Engineer: The target is a BON domain-containing protein from the Terrabacteria group: MPNPRRLYTIRIAGRLGATALSAFPSMACELRGSETVLTGRLEDRSALFGVLAQIEALDLDLVELRCVGSRARSPESGHDHSPDCG

The starting design is a 94-residue minibinder: SISKEAKEIERNLVRFIEKRPIEEAEELIELMEAAVDGKIDYDEMEDELNRLIRENPNFAPIVIIFILFFELEKEEQEYVLSAMEKELKRRKAR

This is the structural model for those sequences.
């Protein structure tokens, strides 16, 4: 059975406000210090192109992109994270 | 046959290296070659891309495009890589 989608975590420099966050409706937001972390499933290539287009349109500073759960991870690497964006 | 998405990825990557220093284009193409040759897995590719952004923020716009490239079938990866190599060769011949 194929794995239908991957979970991506996208780290953006700066604390995104509600208007900017509205550009990423399929992603959950977490504010971490001076950064915003977006997490969500991107089902296909079009979804990824859409995320790229929004990052470029809003002139956001992409810091890091990772696919969550694609690698073997030890439990000690899972520190608590900030609860939400607002 | 070559998909619409592969052609769009090819256009974006070629356009990126058209305007960048030769050494940046070479760095990207080397990573693409490693991916096509199966020398790096997804996690290694991801680490390399995130390192490139930290060292040179000009690479940030292509990170998502590269991930899309990495997920292409081998034939389509080779199509995109060939287009990139042709562009680099064109620039060096000037």

How does it sit?

Analyst: The structures and binding effects here all come from computation, not measurement. Binder helix 3 runs along the target strand carrying Glu64 to Cys67. Helix 4 lays hydrophobic side chains against the target's Leu48, Phe49, Leu52 and Leu65, while helix 1 touches its Arg45 and Phe49.

Engineer: Binder Glu76, in helix 5, has no steady target contact. Would E76S outcompete the starting design?

Analyst: No, it is predicted to lose. The variant has no reliable pose, so contacts cannot explain why.

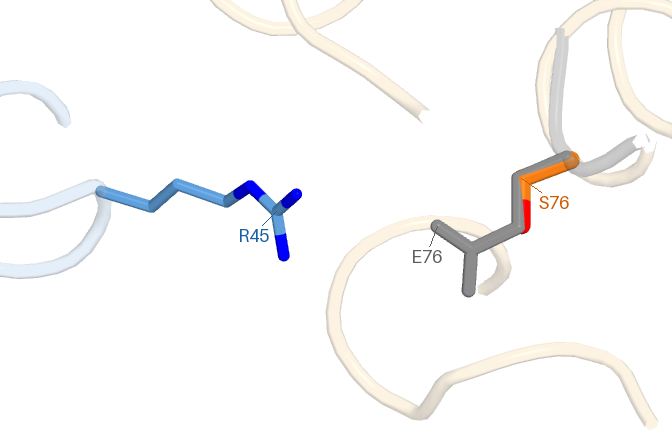
E76S overlaid on the earlier pose with target Arg45; old side chains are gray, new ones orange and target residues blue. Dashes in these pictures mark polar contacts in a single prediction; the discussion ignores those that don't recur across predictions.

Engineer: Binder Glu8 rests on target Phe49, and Glu71 hydrogen-bonds to target Tyr8. Is E8L/E71T favourable or unfavourable?

Analyst: Unfavourable, as modelled. The placement is again uncertain, and neither mutation can be blamed individually.

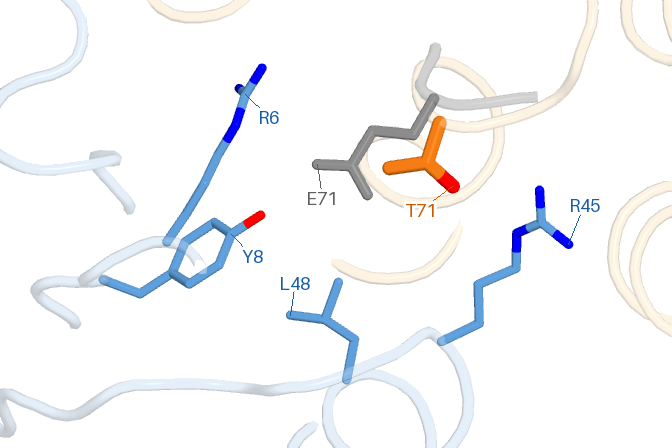
E71T overlaid on the earlier pose with target Arg6, Tyr8, Arg45 and Leu48.

Engineer: Binder Ile67, in helix 4, lies against target Leu65. Your verdict on I67V: tighter, looser or the same?

Analyst: Tighter, by prediction, so this becomes the working design. The smaller valine only grazes target Tyr8, Leu48 and Leu65, which leaves the gain unexplained.

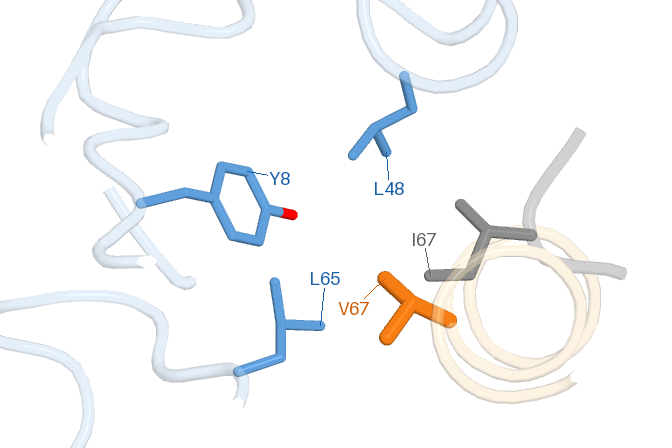
I67V with target Tyr8, Leu48 and Leu65.

Engineer: Binder Asn12 and Pro57 lack steady contacts. Glu46 touches target Leu65, pairs with Arg66 and bonds to the Cys67 backbone; Ile65 meets target Leu52. Does N12D/E46Q/P57K/I65E disrupt association?

Analyst: No, predicted association improves, and all four carry forward. In a shifted pose, Asp12 and Glu65 form salt bridges with target Arg45, Lys57 pairs with target Asp61, and Gln46 keeps the backbone bond. Complementary charges probably help, though no single mutation can take credit.

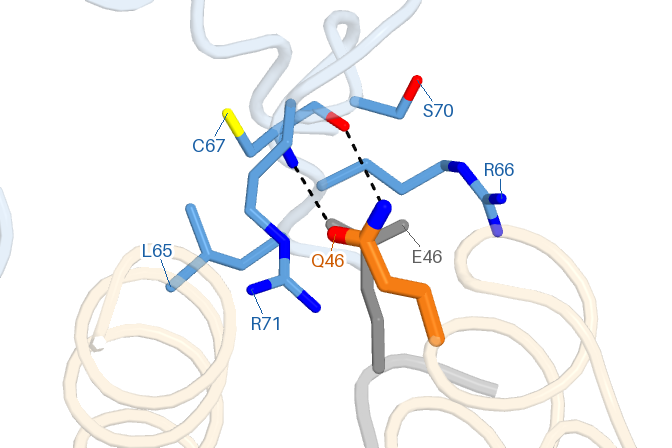
E46Q with target Leu65, Arg66 and Cys67.

Engineer: Binder Ile53 contacts target Leu62, Pro61 brushes target Phe49 and Leu52, and Glu71 now pairs with target Arg6. Does I53L/P61K/E71Q strengthen the hold?

Analyst: Yes, computed binding strengthens, and all three stay. The pose shifts: Leu53 keeps the Leu62 contact, Lys61 rests on Phe49, and Gln71 hydrogen-bonds to target Tyr8. Better packing and hydrogen bonding may both contribute.

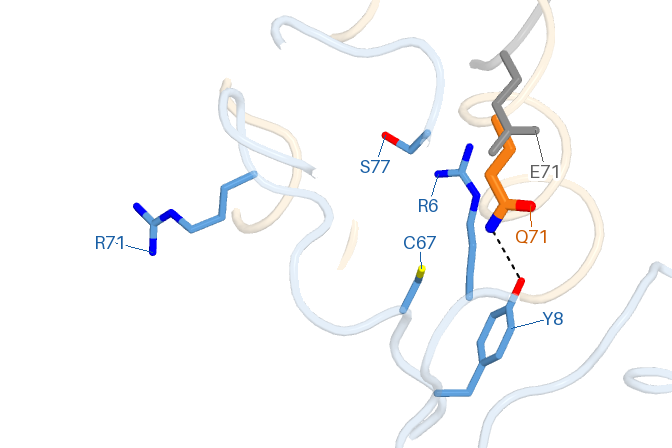
E71Q with target Arg6 and Tyr8.

Engineer: Binder Asp43 forms a salt bridge with target Arg66. My colleague thinks D43E binds more poorly. Is that true?

Analyst: No, predicted binding is comparable, and Asp43 stays. The pose moves and glutamate hardly reaches Arg66, suggesting this bridge is dispensable.

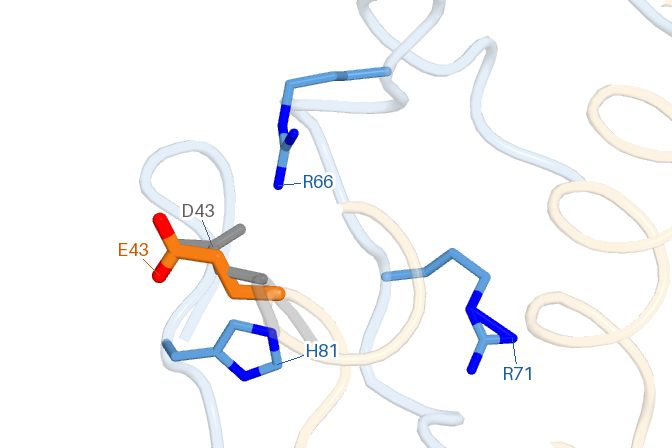
D43E with target Arg66, Arg71 and His81.

Engineer: Binder Glu73 sits in a loop without steady target contact. Would E73Q outcompete the working design?

Analyst: Plausibly not; the predictions are evenly matched. Glutamine finds no partner either, so Glu73 remains.

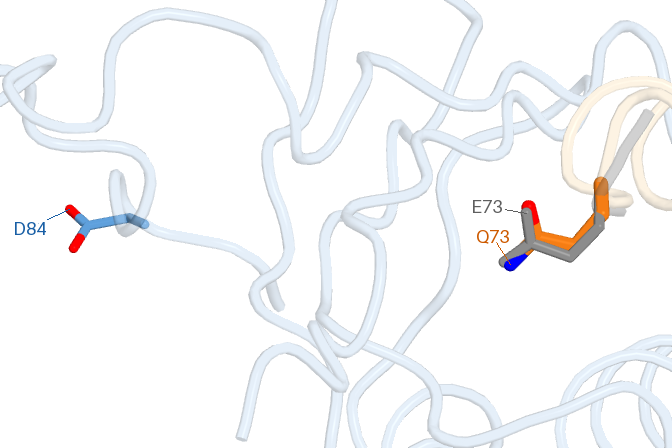
E73Q with target Asp84.

Engineer: Binder Lys57 pairs with target Asp61 and bonds to the Leu62 backbone. Is K57I favourable or unfavourable?

Analyst: Unfavourable in the prediction, so lysine stays. Isoleucine offers neither charge nor a side-chain hydrogen-bond donor, and losing both contacts likely explains the drop. Binder Arg54 also loses its bridge to target Glu64.

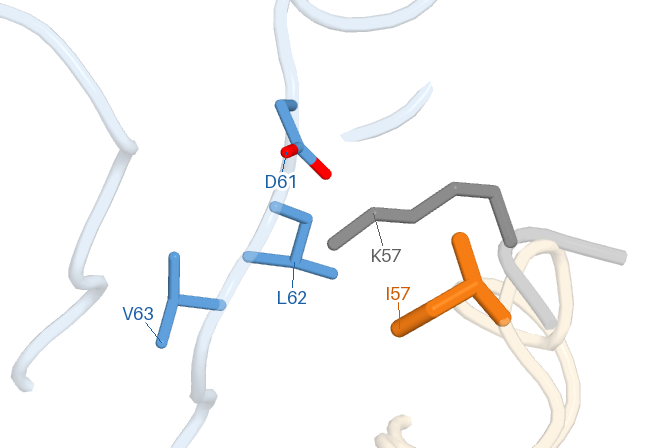
K57I with target Asp61, Leu62 and Val63.

Engineer: Binder Asp41, in a loop, has no lasting target contact. Is D41L tighter, looser or the same?

Analyst: The same, as computed, and it is not kept. Leucine just skims target His79, probably burying too little surface to matter.

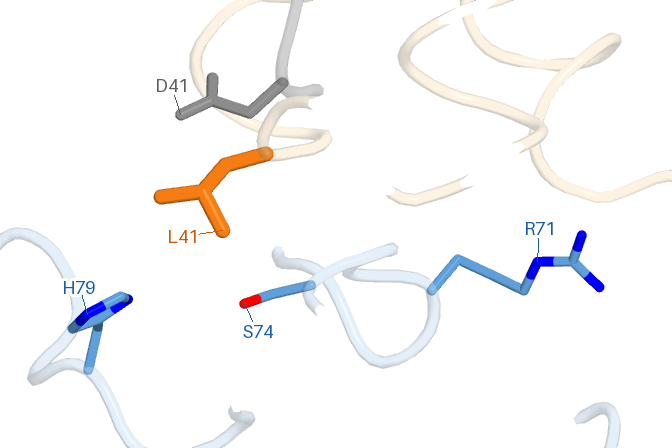
D41L with target Arg71, Ser74 and His79.

Engineer: Binder Asn50, in helix 3, touches target Glu64 and hydrogen-bonds to the Leu65 backbone. Does N50Y disrupt association?

Analyst: Yes, severely in the model, so Asn50 stays. Tyrosine keeps that bond and reaches target Arg66, but binder Gln46 loses its backbone bond and Leu53 leaves target Leu62. The ring may be too bulky for the helix to lie snugly along the strand.

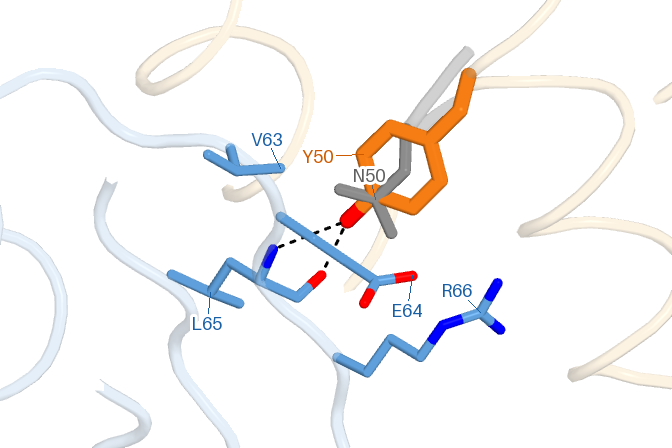
N50Y with target Glu64, Leu65 and Arg66.

Engineer: Back at binder Glu73, with no steady partner, does E73T strengthen the hold?

Analyst: No, predicted binding stays roughly where it was. Threonine does not engage the target either and is set aside.

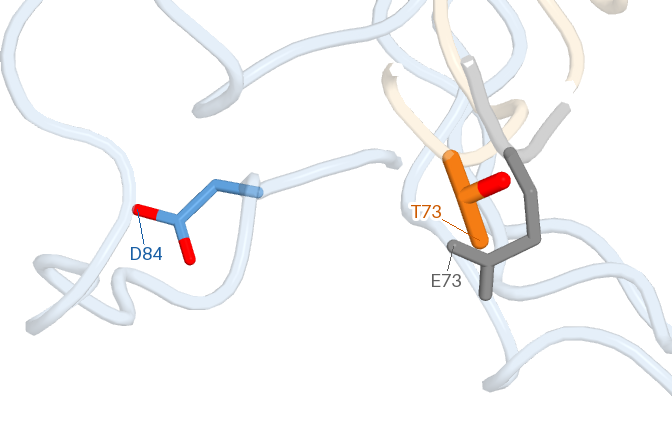
E73T with target Asp84.

Engineer: Binder Gln46 touches target Arg66 and bonds to the Cys67 backbone. Ile64 nestles among target Leu48, Phe49, Leu52 and Leu65, and Leu68 meets target Arg45 and Leu48. My colleague expects Q46W/I64M/L68E to bind more poorly. Your opinion?

Analyst: The prediction agrees, by a wide margin, so none is kept. The pose shifts, Trp46 lies farther along the strand, and binder Asn50 loses its backbone bond. Met64 gives up Leu52 and Leu65, while Glu68 pairs with Arg45 but leaves Leu48. Disturbing both strand and hydrophobic patch probably outweighs the new salt bridge.

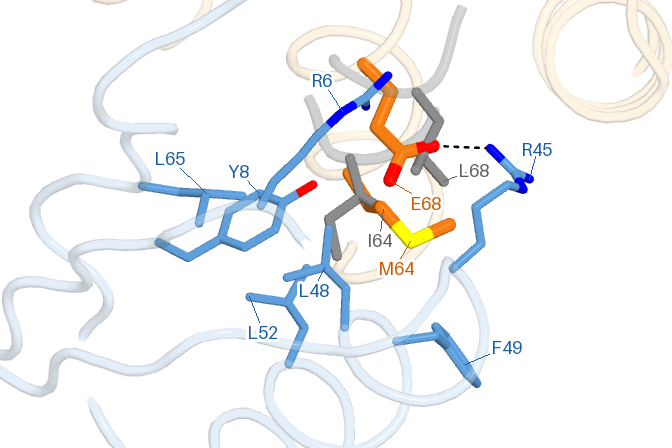
I64M/L68E with target Arg45, Leu48, Phe49, Leu52 and Leu65.

Engineer: Would E73P, replacing that unpartnered loop glutamate in the binder, outcompete the working design?

Analyst: Plausibly not; they look level in the model, and glutamate stays. Proline also makes no steady contact, so this position seems tolerant.

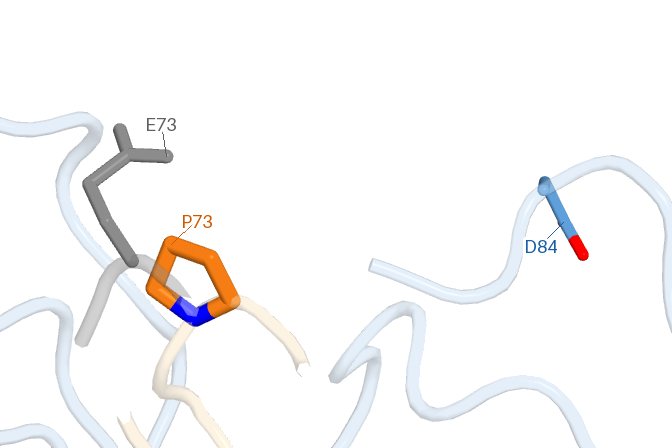
E73P with target Asp84.

Engineer: Binder Ile64 sits in that hydrophobic patch, and Glu65 pairs with target Arg45 and touches Phe49. Is I64M/E65W favourable or unfavourable?

Analyst: Strongly unfavourable, by prediction, and both are dropped. In a shifted pose, Met64 retains only Phe49 and Leu52, and Trp65 scarcely meets Phe49. Poorer packing, the lost salt bridge or both could be responsible.

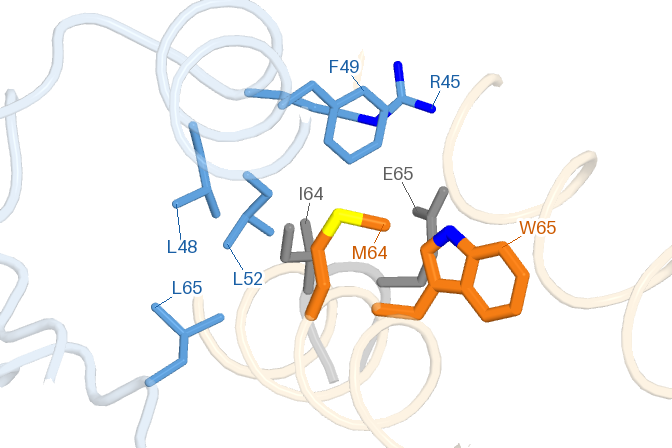
I64M/E65W with target Arg45, Leu48, Phe49, Leu52 and Leu65.

Engineer: Binder Tyr42, in helix 3, now only brushes target Arg71. Your verdict on Y42F?

Analyst: Tighter, as modelled, and it joins the working design. Phenylalanine settles against target Cys67, Pro83 and Cys85. Without the hydroxyl, the ring presumably suits these largely nonpolar neighbours better.

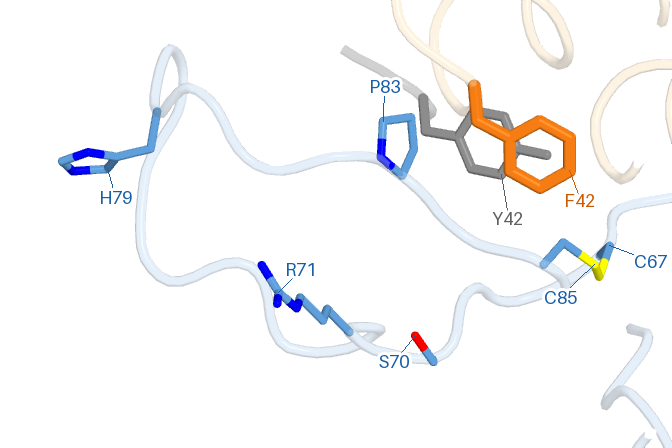
Y42F with target Cys67, Arg71, Pro83 and Cys85.

Engineer: Binder Gln71 currently touches target Gly86. Does Q71I disrupt association?

Analyst: Yes, computed association suffers, so glutamine stays. Isoleucine reaches target Arg6, but binder Val67 loses target Tyr8 and binder Phe70 loses target Pro83. A long polar side chain may fit here better than a short branched one.

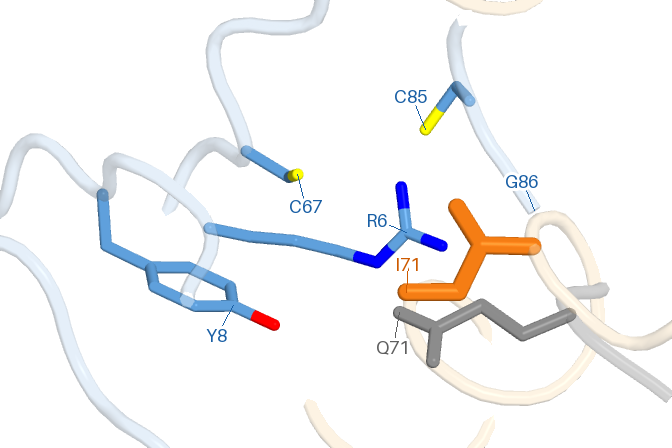
Q71I with target Arg6, Tyr8 and Gly86.

Engineer: Binder Glu8, in helix 1, now pairs with target Arg45. Does E8L alone strengthen the hold?

Analyst: Yes, predicted binding strengthens, and it is kept. Leucine lies against Arg45 while binder Glu5 takes up a salt bridge to it, so packing is apparently added without sacrificing charge pairing. E8L fared worse alongside E71T, but the rest of that design differed too.

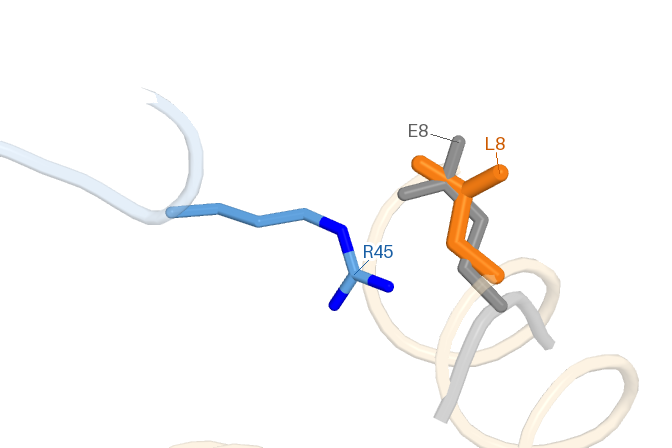
E8L with target Arg45.

Engineer: Binder Val67 contacts target Tyr8, while loop residue Leu72 has no steady contact. Is my colleague right that V67I/L72I binds more poorly?

Analyst: No, it is expected to bind more strongly, and both carry forward. Ile67 meets target Arg66 and Cys67, Ile72 has no steady partner, and binder Gln71 regains its bond to Tyr8. Valine won earlier, so the preference may depend on the pose, though L72I could also contribute.

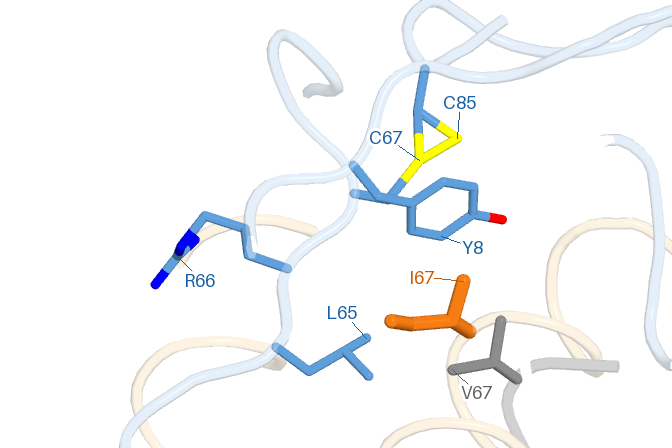
V67I with target Tyr8, Arg66 and Cys67.

Engineer: Binder Ile64 still touches target Leu48, Phe49, Leu52 and Leu65. Would I64F outcompete the working design?

Analyst: No, it is predicted to lose heavily. Phenylalanine keeps all four and adds target Leu62, but binder Ala60 loses Leu52, and Gln46 and Ile67 stop packing against target Cys67. The larger ring may unsettle its neighbours' fit.

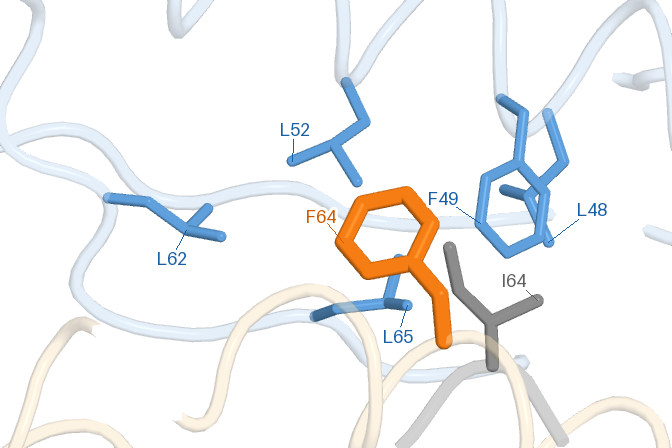
I64F with target Leu48, Phe49, Leu52, Leu62 and Leu65.

Engineer: Which design is best overall?

Analyst: The one carrying E8L/N12D/Y42F/E46Q/I53L/P57K/P61K/I65E/E71Q/L72I, with isoleucine restored at 67. It has a confidently modelled interface and far better predicted binding than the start.

Its sequence is: SISKEAKLIERDLVRFIEKRPIEEAEELIELMEAAVDGKIDFDEMQDELNRLLRENKNFAKIVIEFILFFQIEKEEQEYVLSAMEKELKRRKAR

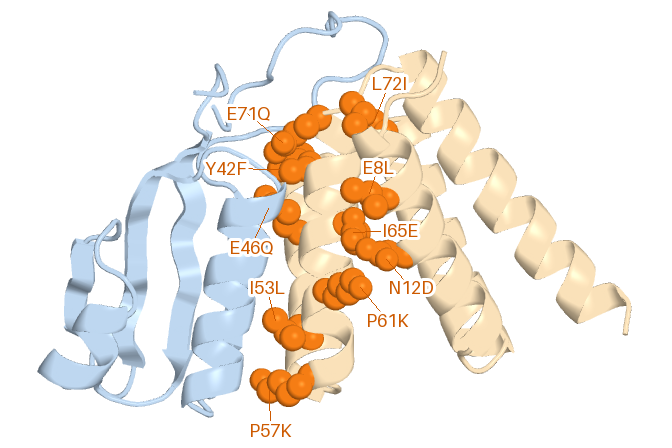
The final complex, with the target pale blue, the binder pale orange and side chains that differ from the start as orange spheres.

Engineer: What does this target want from a binder?

Analyst: The predictions favour isoleucine at binder position 64, flanked by Ala60 and Leu68, over the target's patch of Leu48, Phe49, Leu52 and Leu65. Along the target strand, they favour binder Gln46 and Asn50 bonding to the backbone, with nonpolar Phe42 near Cys67. Target Arg45 suits binder Leu8 amid the acidic Glu5, Asp12 and Glu65. Target Asp61 suits a lysine at binder 57, and target Arg6 and Tyr8 a glutamine at 71.

The predictions disfavour large aromatics at binder 50 or 64 and isoleucine at 57 or 71. Both combinations containing Met64 also fare much worse, while the mutations tried at 41, 43 and 73 change little.